# Designing a minibinder against acetylglutamate kinase

This site on acetylglutamate kinase asks a binder to cover a helical surface where small and nonpolar side chains lie among glutamates, glutamines, lysine and arginines. Covering the nonpolar parts is generally favorable, but it risks stripping water from their polar neighbors without offering anything in exchange.

Target sequence: MRKLWEDHITWTRLAIISFAGDLPDLPATEARLLRNQVDIGNAIKPFYGNAAGNQLTRLLKEHITGAVALLQAAKGGDAAQVDTAKAAWYRNGNEIADFLSHANAANWPRSTMRSMMKGHLDQTLQEGVDRLQGDYAADIRDYDAIHHHILAMADALSSGIIKQFPRRFR

Starting minibinder, 85 residues: DDDDDEDEELEEELEEELEKYKDDPEKVKLMRKLMKMYFKAKKKGKVKLFKNNKSFLNFFRFALNLDAEDLKYFIKIMKELMKAQ

Predicted structure:
Amino acid sequence: MRKLWEDHITWTRLAIISFAGDLPDLPATEARLLRNQVDIGNAIKPFYGNAAGNQLTRLLKEHITGAVALLQAAKGGDAAQVDTAKAAWYRNGNEIADFLSHANAANWPRSTMRSMMKGHLDQTLQEGVDRLQGDYAADIRDYDAIHHHILAMADALSSGIIKQFPRRFR
Amino acid sequence: DDDDDEDEELEEELEEELEKYKDDPEKVKLMRKLMKMYFKAKKKGKVKLFKNNKSFLNFFRFALNLDAEDLKYFIKIMKELMKAQ
């Protein structure tokens, strides 16, 4: 899990930088980020089946598209548009948390999963805002915090799978 | 009239991009919907979401990477943003 989620934040940061700078590499960077969402969904298929893995991929792709919509609204500067996009993005974050919790409620309680996802979203939004505002020192510090949080999240997900399927982890 | 020339140039570039996906008519239909939303909003002077045509072109290229299901979701969000303006 660690590699996939570390890749996730890596490609997300690169996409934010390309998006904020209107760089011509954004489509290629985005394609790589979207592939990471497929890879994450595929990683759970051995444990939860193809349908669950595909649903996780769908929710994660919606997460990426919602983040772009939010960053685009932030570029535009209209508070109502930002609030609308932010609400949709955080709602998607709760959908991801609830999906994961439903699959393994004993090891992934709903409130824990929602809090963990919210923390990731808060930090990623701050990274995007700081990059858009040109506060590059803060933006770089945001990434250190994001990296620490995502590894803890990856470990919680891995631990929950191991506890649910102990015979597969001898 | 300079604006008309820029819009015509944008439309030509967007059509070039869509030609690459002519074998995926659902994506083309959804992408044309996104084009219509942009130009309709621009005609009304309500395009705070996009600084200029170049910004929209970059955004359009982002949306081209989405499959039809994800693109439907994205267009839904964009409609909500346009209403909030």

All structures and binding effects here are computed rather than measured. In each round, a script makes substitutions in the working design, meaning the best one so far. Target residues are labeled as such, and all others belong to the binder.

## Helix 4 and the end of helix 3

Round 1 makes K76R on helix 4, where the lysine has no lasting contact with the target. As far as predicted binding goes, K76R is neutral. The arginine finds no partner either, which probably explains the result despite some shifted contacts elsewhere. K76 stays.

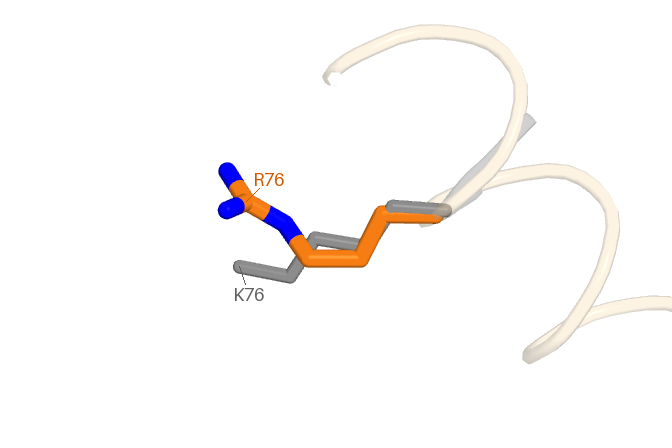
K76R, with no target residue near enough to draw; close-ups show the old side chain in gray, the new one in orange and target residues in blue. Only one of the repeated predictions is pictured each time, with dashes for its possible hydrogen bonds; only those that persist from model to model count as bonds in the text.

Round 2 makes N65Q on helix 3. The asparagine hydrogen-bonds to target E30 and the backbone of target P27. With N65Q installed, the design is expected to be an equivalent binder. The longer glutamine gives up both bonds and rests against target A31, suggesting that those bonds are replaceable. N65 is retained.

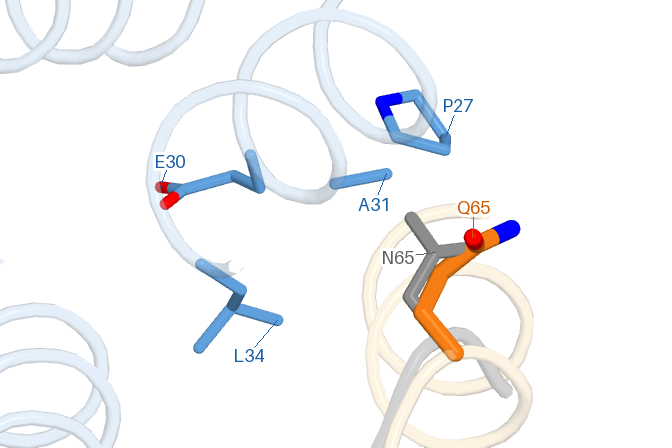
N65Q beside target P27, E30, A31 and L34.

Round 3 makes E69D, shortening a helix 4 glutamate that forms a salt bridge with target R58. The model says E69D leaves the interface intact. Aspartate keeps both the bridge and the packing, so either length appears to reach. E69 remains.

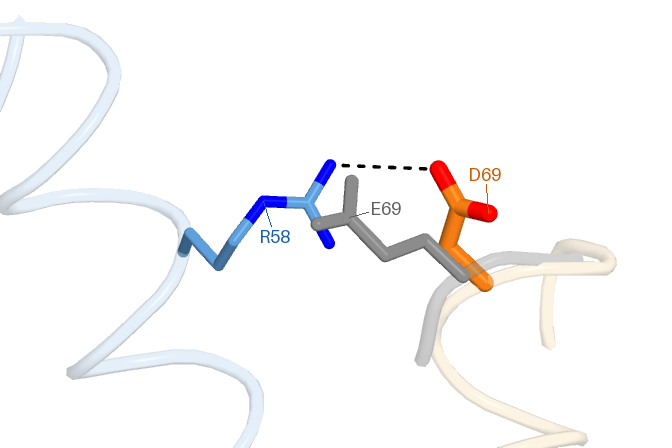
E69D beside target R58.

Round 4 makes Y73F, removing the hydroxyl from a helix 4 ring that lies against target E62. Predicted binding strength seems lower than for the working design. Phenylalanine still meets target E62, while E69 loses its packing with target R58, L81 loses its packing with target Q81, and L49 gains a backbone hydrogen bond. The hydroxyl may suit these polar surroundings, although no specific bond accounts for it. Y73 stays.

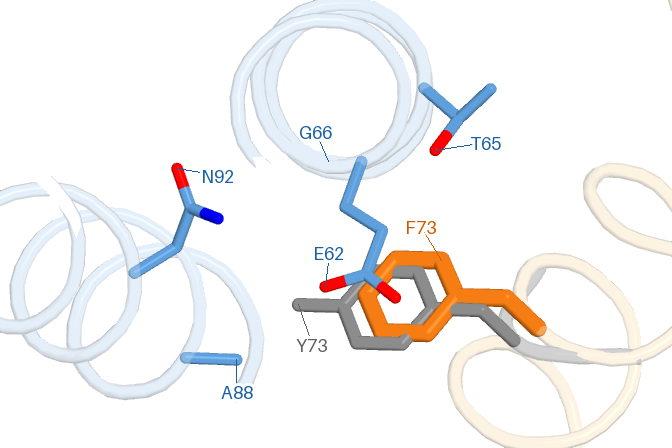
Y73F with target E62, T65, G66, A88 and N92.

Round 5 makes D70T on helix 4, where the aspartate leans on target K61. Modelled binding improves after D70T, and the substitution is carried forward. Threonine keeps that contact, and nonpolar contacts form between F59 and target V68, F62 and target I64, and L66 and target L34, though F74 leaves target A69. The aspartate has no salt bridge to lose, so a neutral residue may let the neighboring surfaces settle together at little cost.

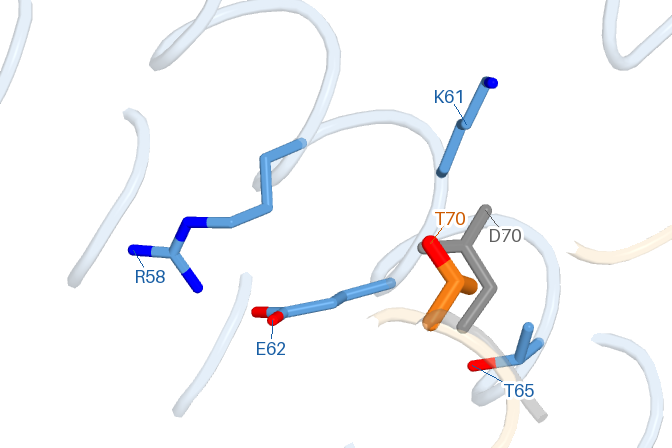
D70T with target R58, K61, E62 and T65.

## The contact face of helix 3 and its surroundings

Round 6 makes F62L on helix 3. The phenylalanine touches target E30, L34, I64, T65 and V68. For binding the target, F62L is predicted to be beneficial, and it joins the working design. Leucine sits against target L26, P27 and E30, and N65 regains a hydrogen bond to target E30. The smaller side chain plausibly fits this part of the site better in the current design.

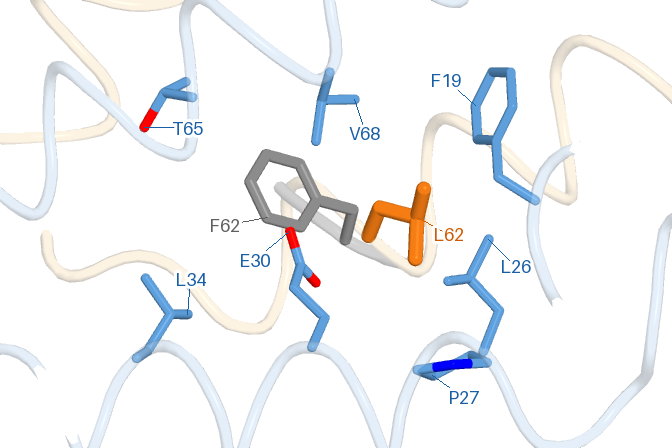
F62L among target F19, L26, P27, E30, L34, T65 and V68.

Round 7 makes S55Q, lengthening a helix 3 serine that only grazes target Q72. With S55Q installed, the binder is predicted to perform about equally well. Glutamine reaches far enough to hydrogen-bond with target Q72, but that bond may do little more than replace bonds to water. The working design is unchanged.

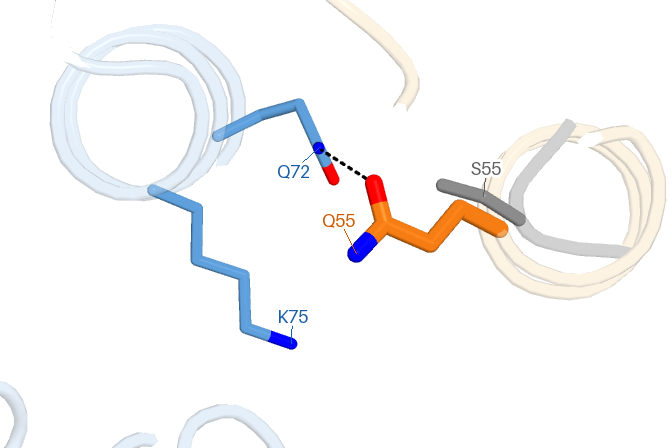
S55Q beside target Q72 and K75.

Round 8 makes F50Y/T70V. Loop residue F50 rests on target Q72, and T70 on target K61. The model says the pair weakens the interface. Y50 hardly reaches target Q72, V70 touches target K61 and E62, and F59 loses target V68. Either poorer loop packing or the loss of a hydroxyl beside charged residues could be responsible, and this round cannot separate them. Neither substitution is kept.

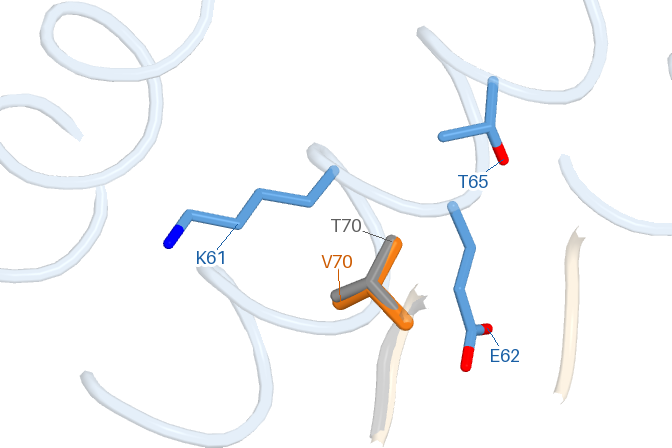
T70V with target K61, E62 and T65.

Round 9 makes E80K on helix 4, where the glutamate lightly brushes target T84 and R91. Computed binding strength seems level with the working design. Lysine places a positive charge near target R91, while L62 picks up target F19. Water may screen the repulsion at this loose contact. E80 stays.

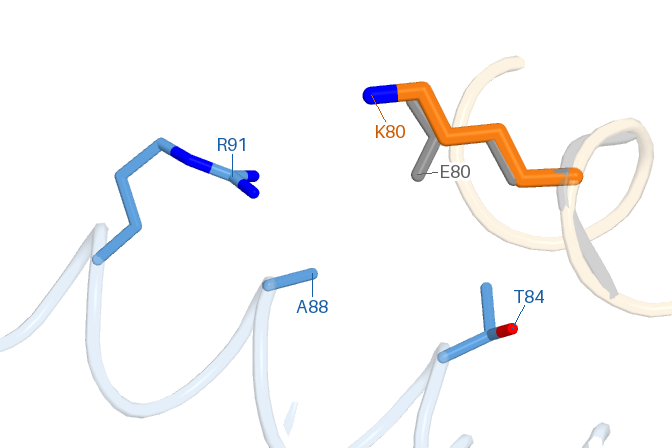
E80K near target T84, A88 and R91.

Round 10 makes L62K, replacing the leucine nestled against target L26, P27 and E30. Predicted binding deteriorates sharply after L62K. The model cannot place the binder with confidence, so no new contacts can be trusted. A likely cause is the cost of burying a charge in a largely nonpolar patch, even with target E30 nearby. L62 is retained.

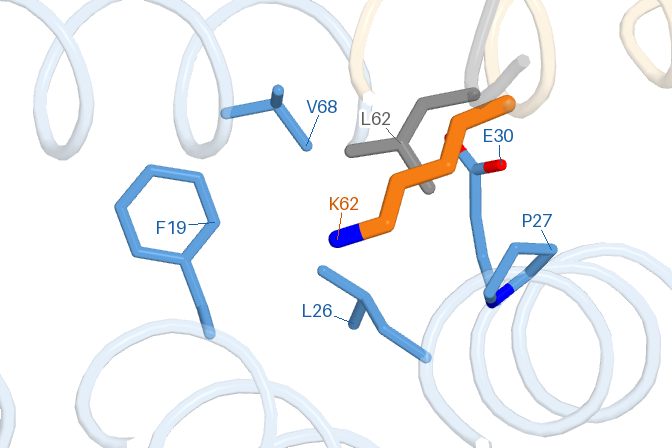
L62K, laid onto the earlier design's pose, with target F19, L26, P27, E30 and V68.

## Helices 3 and 4 along the target's central helix

Round 11 makes E69H, replacing the acid that pairs with target R58. As far as modelled binding goes, E69H is neutral. Histidine remains against target R58 and exchanges the salt bridge for a hydrogen bond to target E62, which may compensate. The working design keeps E69.

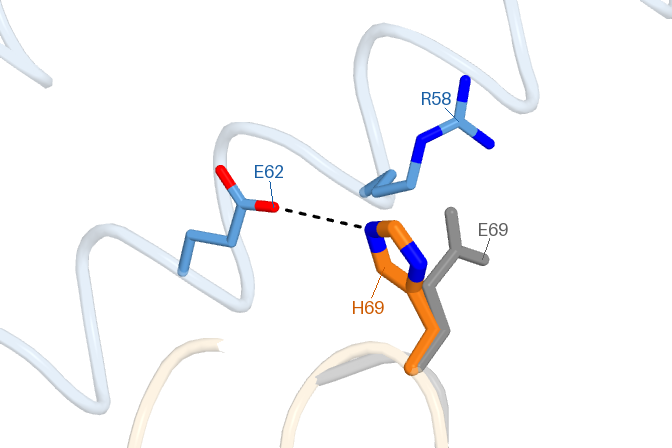
E69H beside target R58 and E62.

Round 12 makes S55Q/F74L. The serine is just within reach of target Q72, and the helix 4 phenylalanine lies on target T65. With both installed, the design is expected to be a superior binder, and both are carried forward. Q55 hydrogen-bonds to target Q72, L74 keeps target T65, and Y73 now touches that threonine too, while L81 loses target A69. Because S55Q alone is neutral in the same background, the gain probably comes from F74L or from the combination. A smaller residue may leave Y73 room to approach.

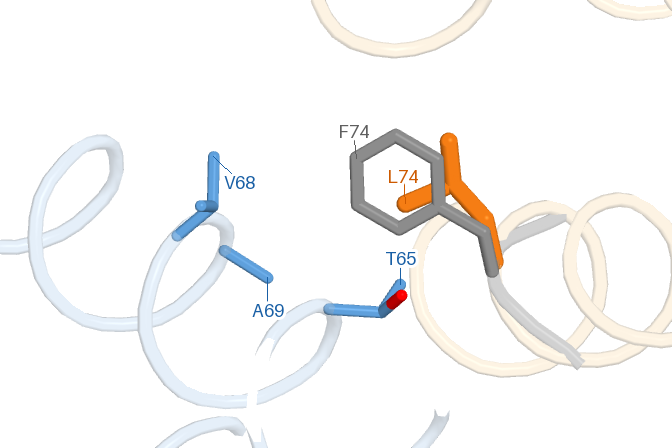
F74L with target T65, V68 and A69.

## The patch around binder position 62 and the rim at target R91

Round 13 makes L62F, restoring the ring where leucine touches target L26, P27 and E30. The model says the interface holds up about equally well. Phenylalanine meets target E30, I64, T65 and V68. K51 gains target G76 and R61 gains target P27, but F59 loses target Q72 and N65 loses its bond to target E30. Leucine's advantage in round 6 therefore seems to depend on the surrounding residues, which now include Q55 and L74. L62 stays.

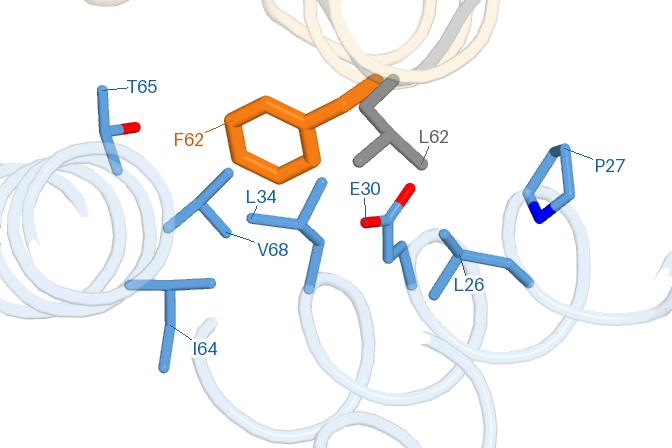
L62F among target L26, P27, E30, L34, I64, T65 and V68.

Round 14 makes L62F/E80K. The leucine has the same partners, and E80 in this working design forms a salt bridge with target R91. Predicted binding strength seems on a par with the working design. F62 repeats its round 13 contacts, and K80 faces target R91 with a like charge. Since L62F alone is also neutral, the bridge appears to contribute little. Neither substitution is adopted.

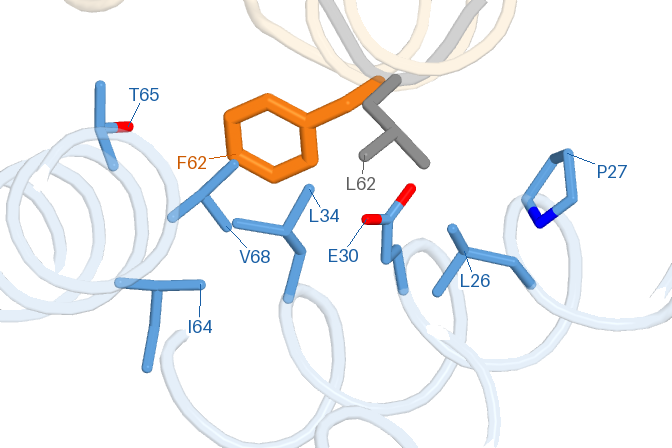
L62F in the L62F/E80K variant, with target residues including E30, I64, T65 and V68.

Round 15 makes E16K/L62F. E16, on helix 1, has no persistent target partner, while L62 occupies its patch by target L26 and P27. Computed binding remains comparable after the pair. K16 makes no steady contact either, and F62 adds target L34 to its round 13 partners. K51 bonds to the backbone of target K75, perhaps helping to offset losses that include the E80 salt bridge. The pair is set aside.

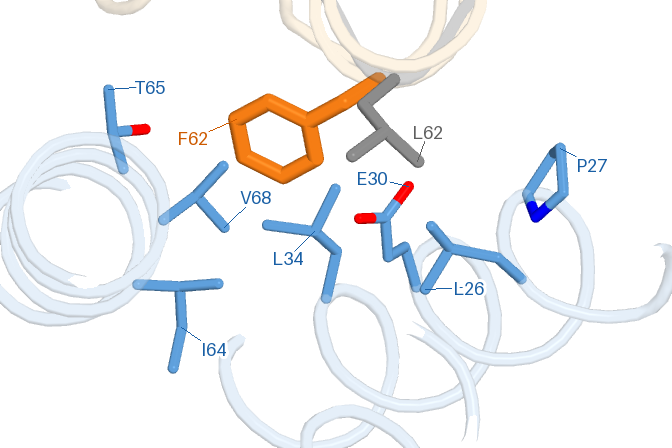
L62F in the E16K/L62F variant, with target residues including E30, L34, I64 and V68.

Round 16 makes L62F/N65Q, changing two residues that both engage target P27 and E30, one by packing and the other by hydrogen bonds. For predicted binding, the pair is neutral. F62 spans target E30, L34, I64, T65 and V68, while Q65 bonds to the backbone of target P27 and A31. This patch seems to accept more than one arrangement. L62 and N65 remain.

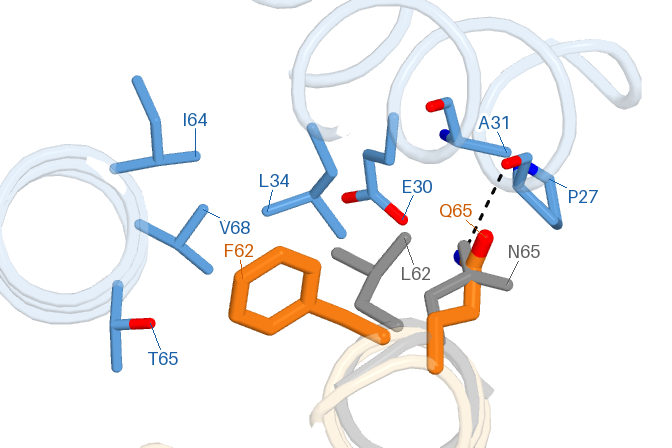
L62F/N65Q with target P27, E30, A31, L34, I64, T65 and V68.

Round 17 makes E80K alone, replacing the glutamate bridged to target R91. With E80K installed, the design is expected to bind equivalently. Lysine again sits near the target arginine, supporting the inference that charge matters little here. E80 stays.

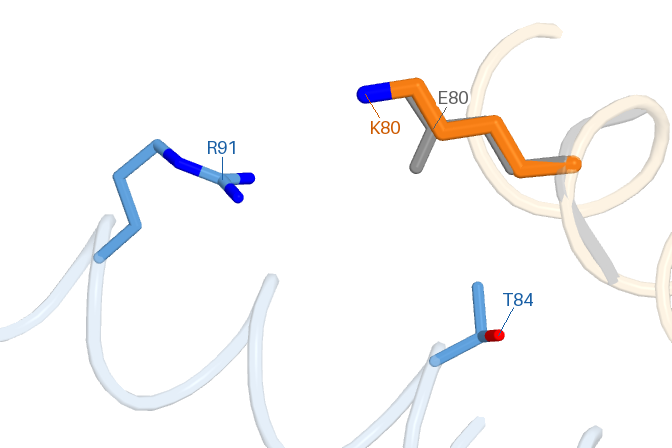
E80K near target T84 and R91.

## The whole interface

The best design comes from round 12 and carries S55Q/F62L/D70T/F74L. Its modelled interface is confident, and its predicted binding is far better than that of the starting design.

Final sequence: DDDDDEDEELEEELEEELEKYKDDPEKVKLMRKLMKMYFKAKKKGKVKLFKNNKQFLNFFRLALNLDAETLKYLIKIMKELMKAQ

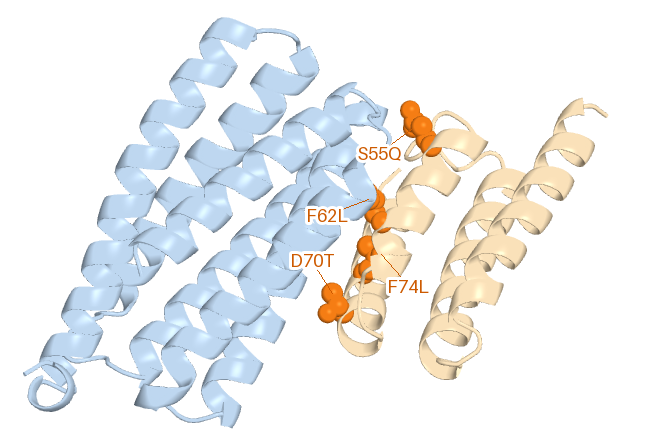
The final complex, with the target in pale blue, the binder in pale orange and side chains that differ from the start as orange spheres.

The predictions favor a nonpolar center, with F59, L62, L66 and L74 covering target L26, P27, L34, T65 and V68. Position 62 calls for a hydrophobic side chain, with leucine matching or beating phenylalanine depending on its neighbors. Threonine is preferred to aspartate at 70, tyrosine to phenylalanine at 73, and leucine at 74 is favored alongside glutamine at 55.

Around that center, K48 and D67 pair with target D78 and K61, while L49, F50 and L81 cover the stretch around target Q72 and Q81. Their individual contributions are untested. Positions 65, 69 and 80 tolerate the polar alternatives tried, and gaining or losing one hydrogen bond or salt bridge there makes little computed difference. The predictions argue against lysine at 62 above all, and also against removing the Y73 hydroxyl or combining F50Y with T70V.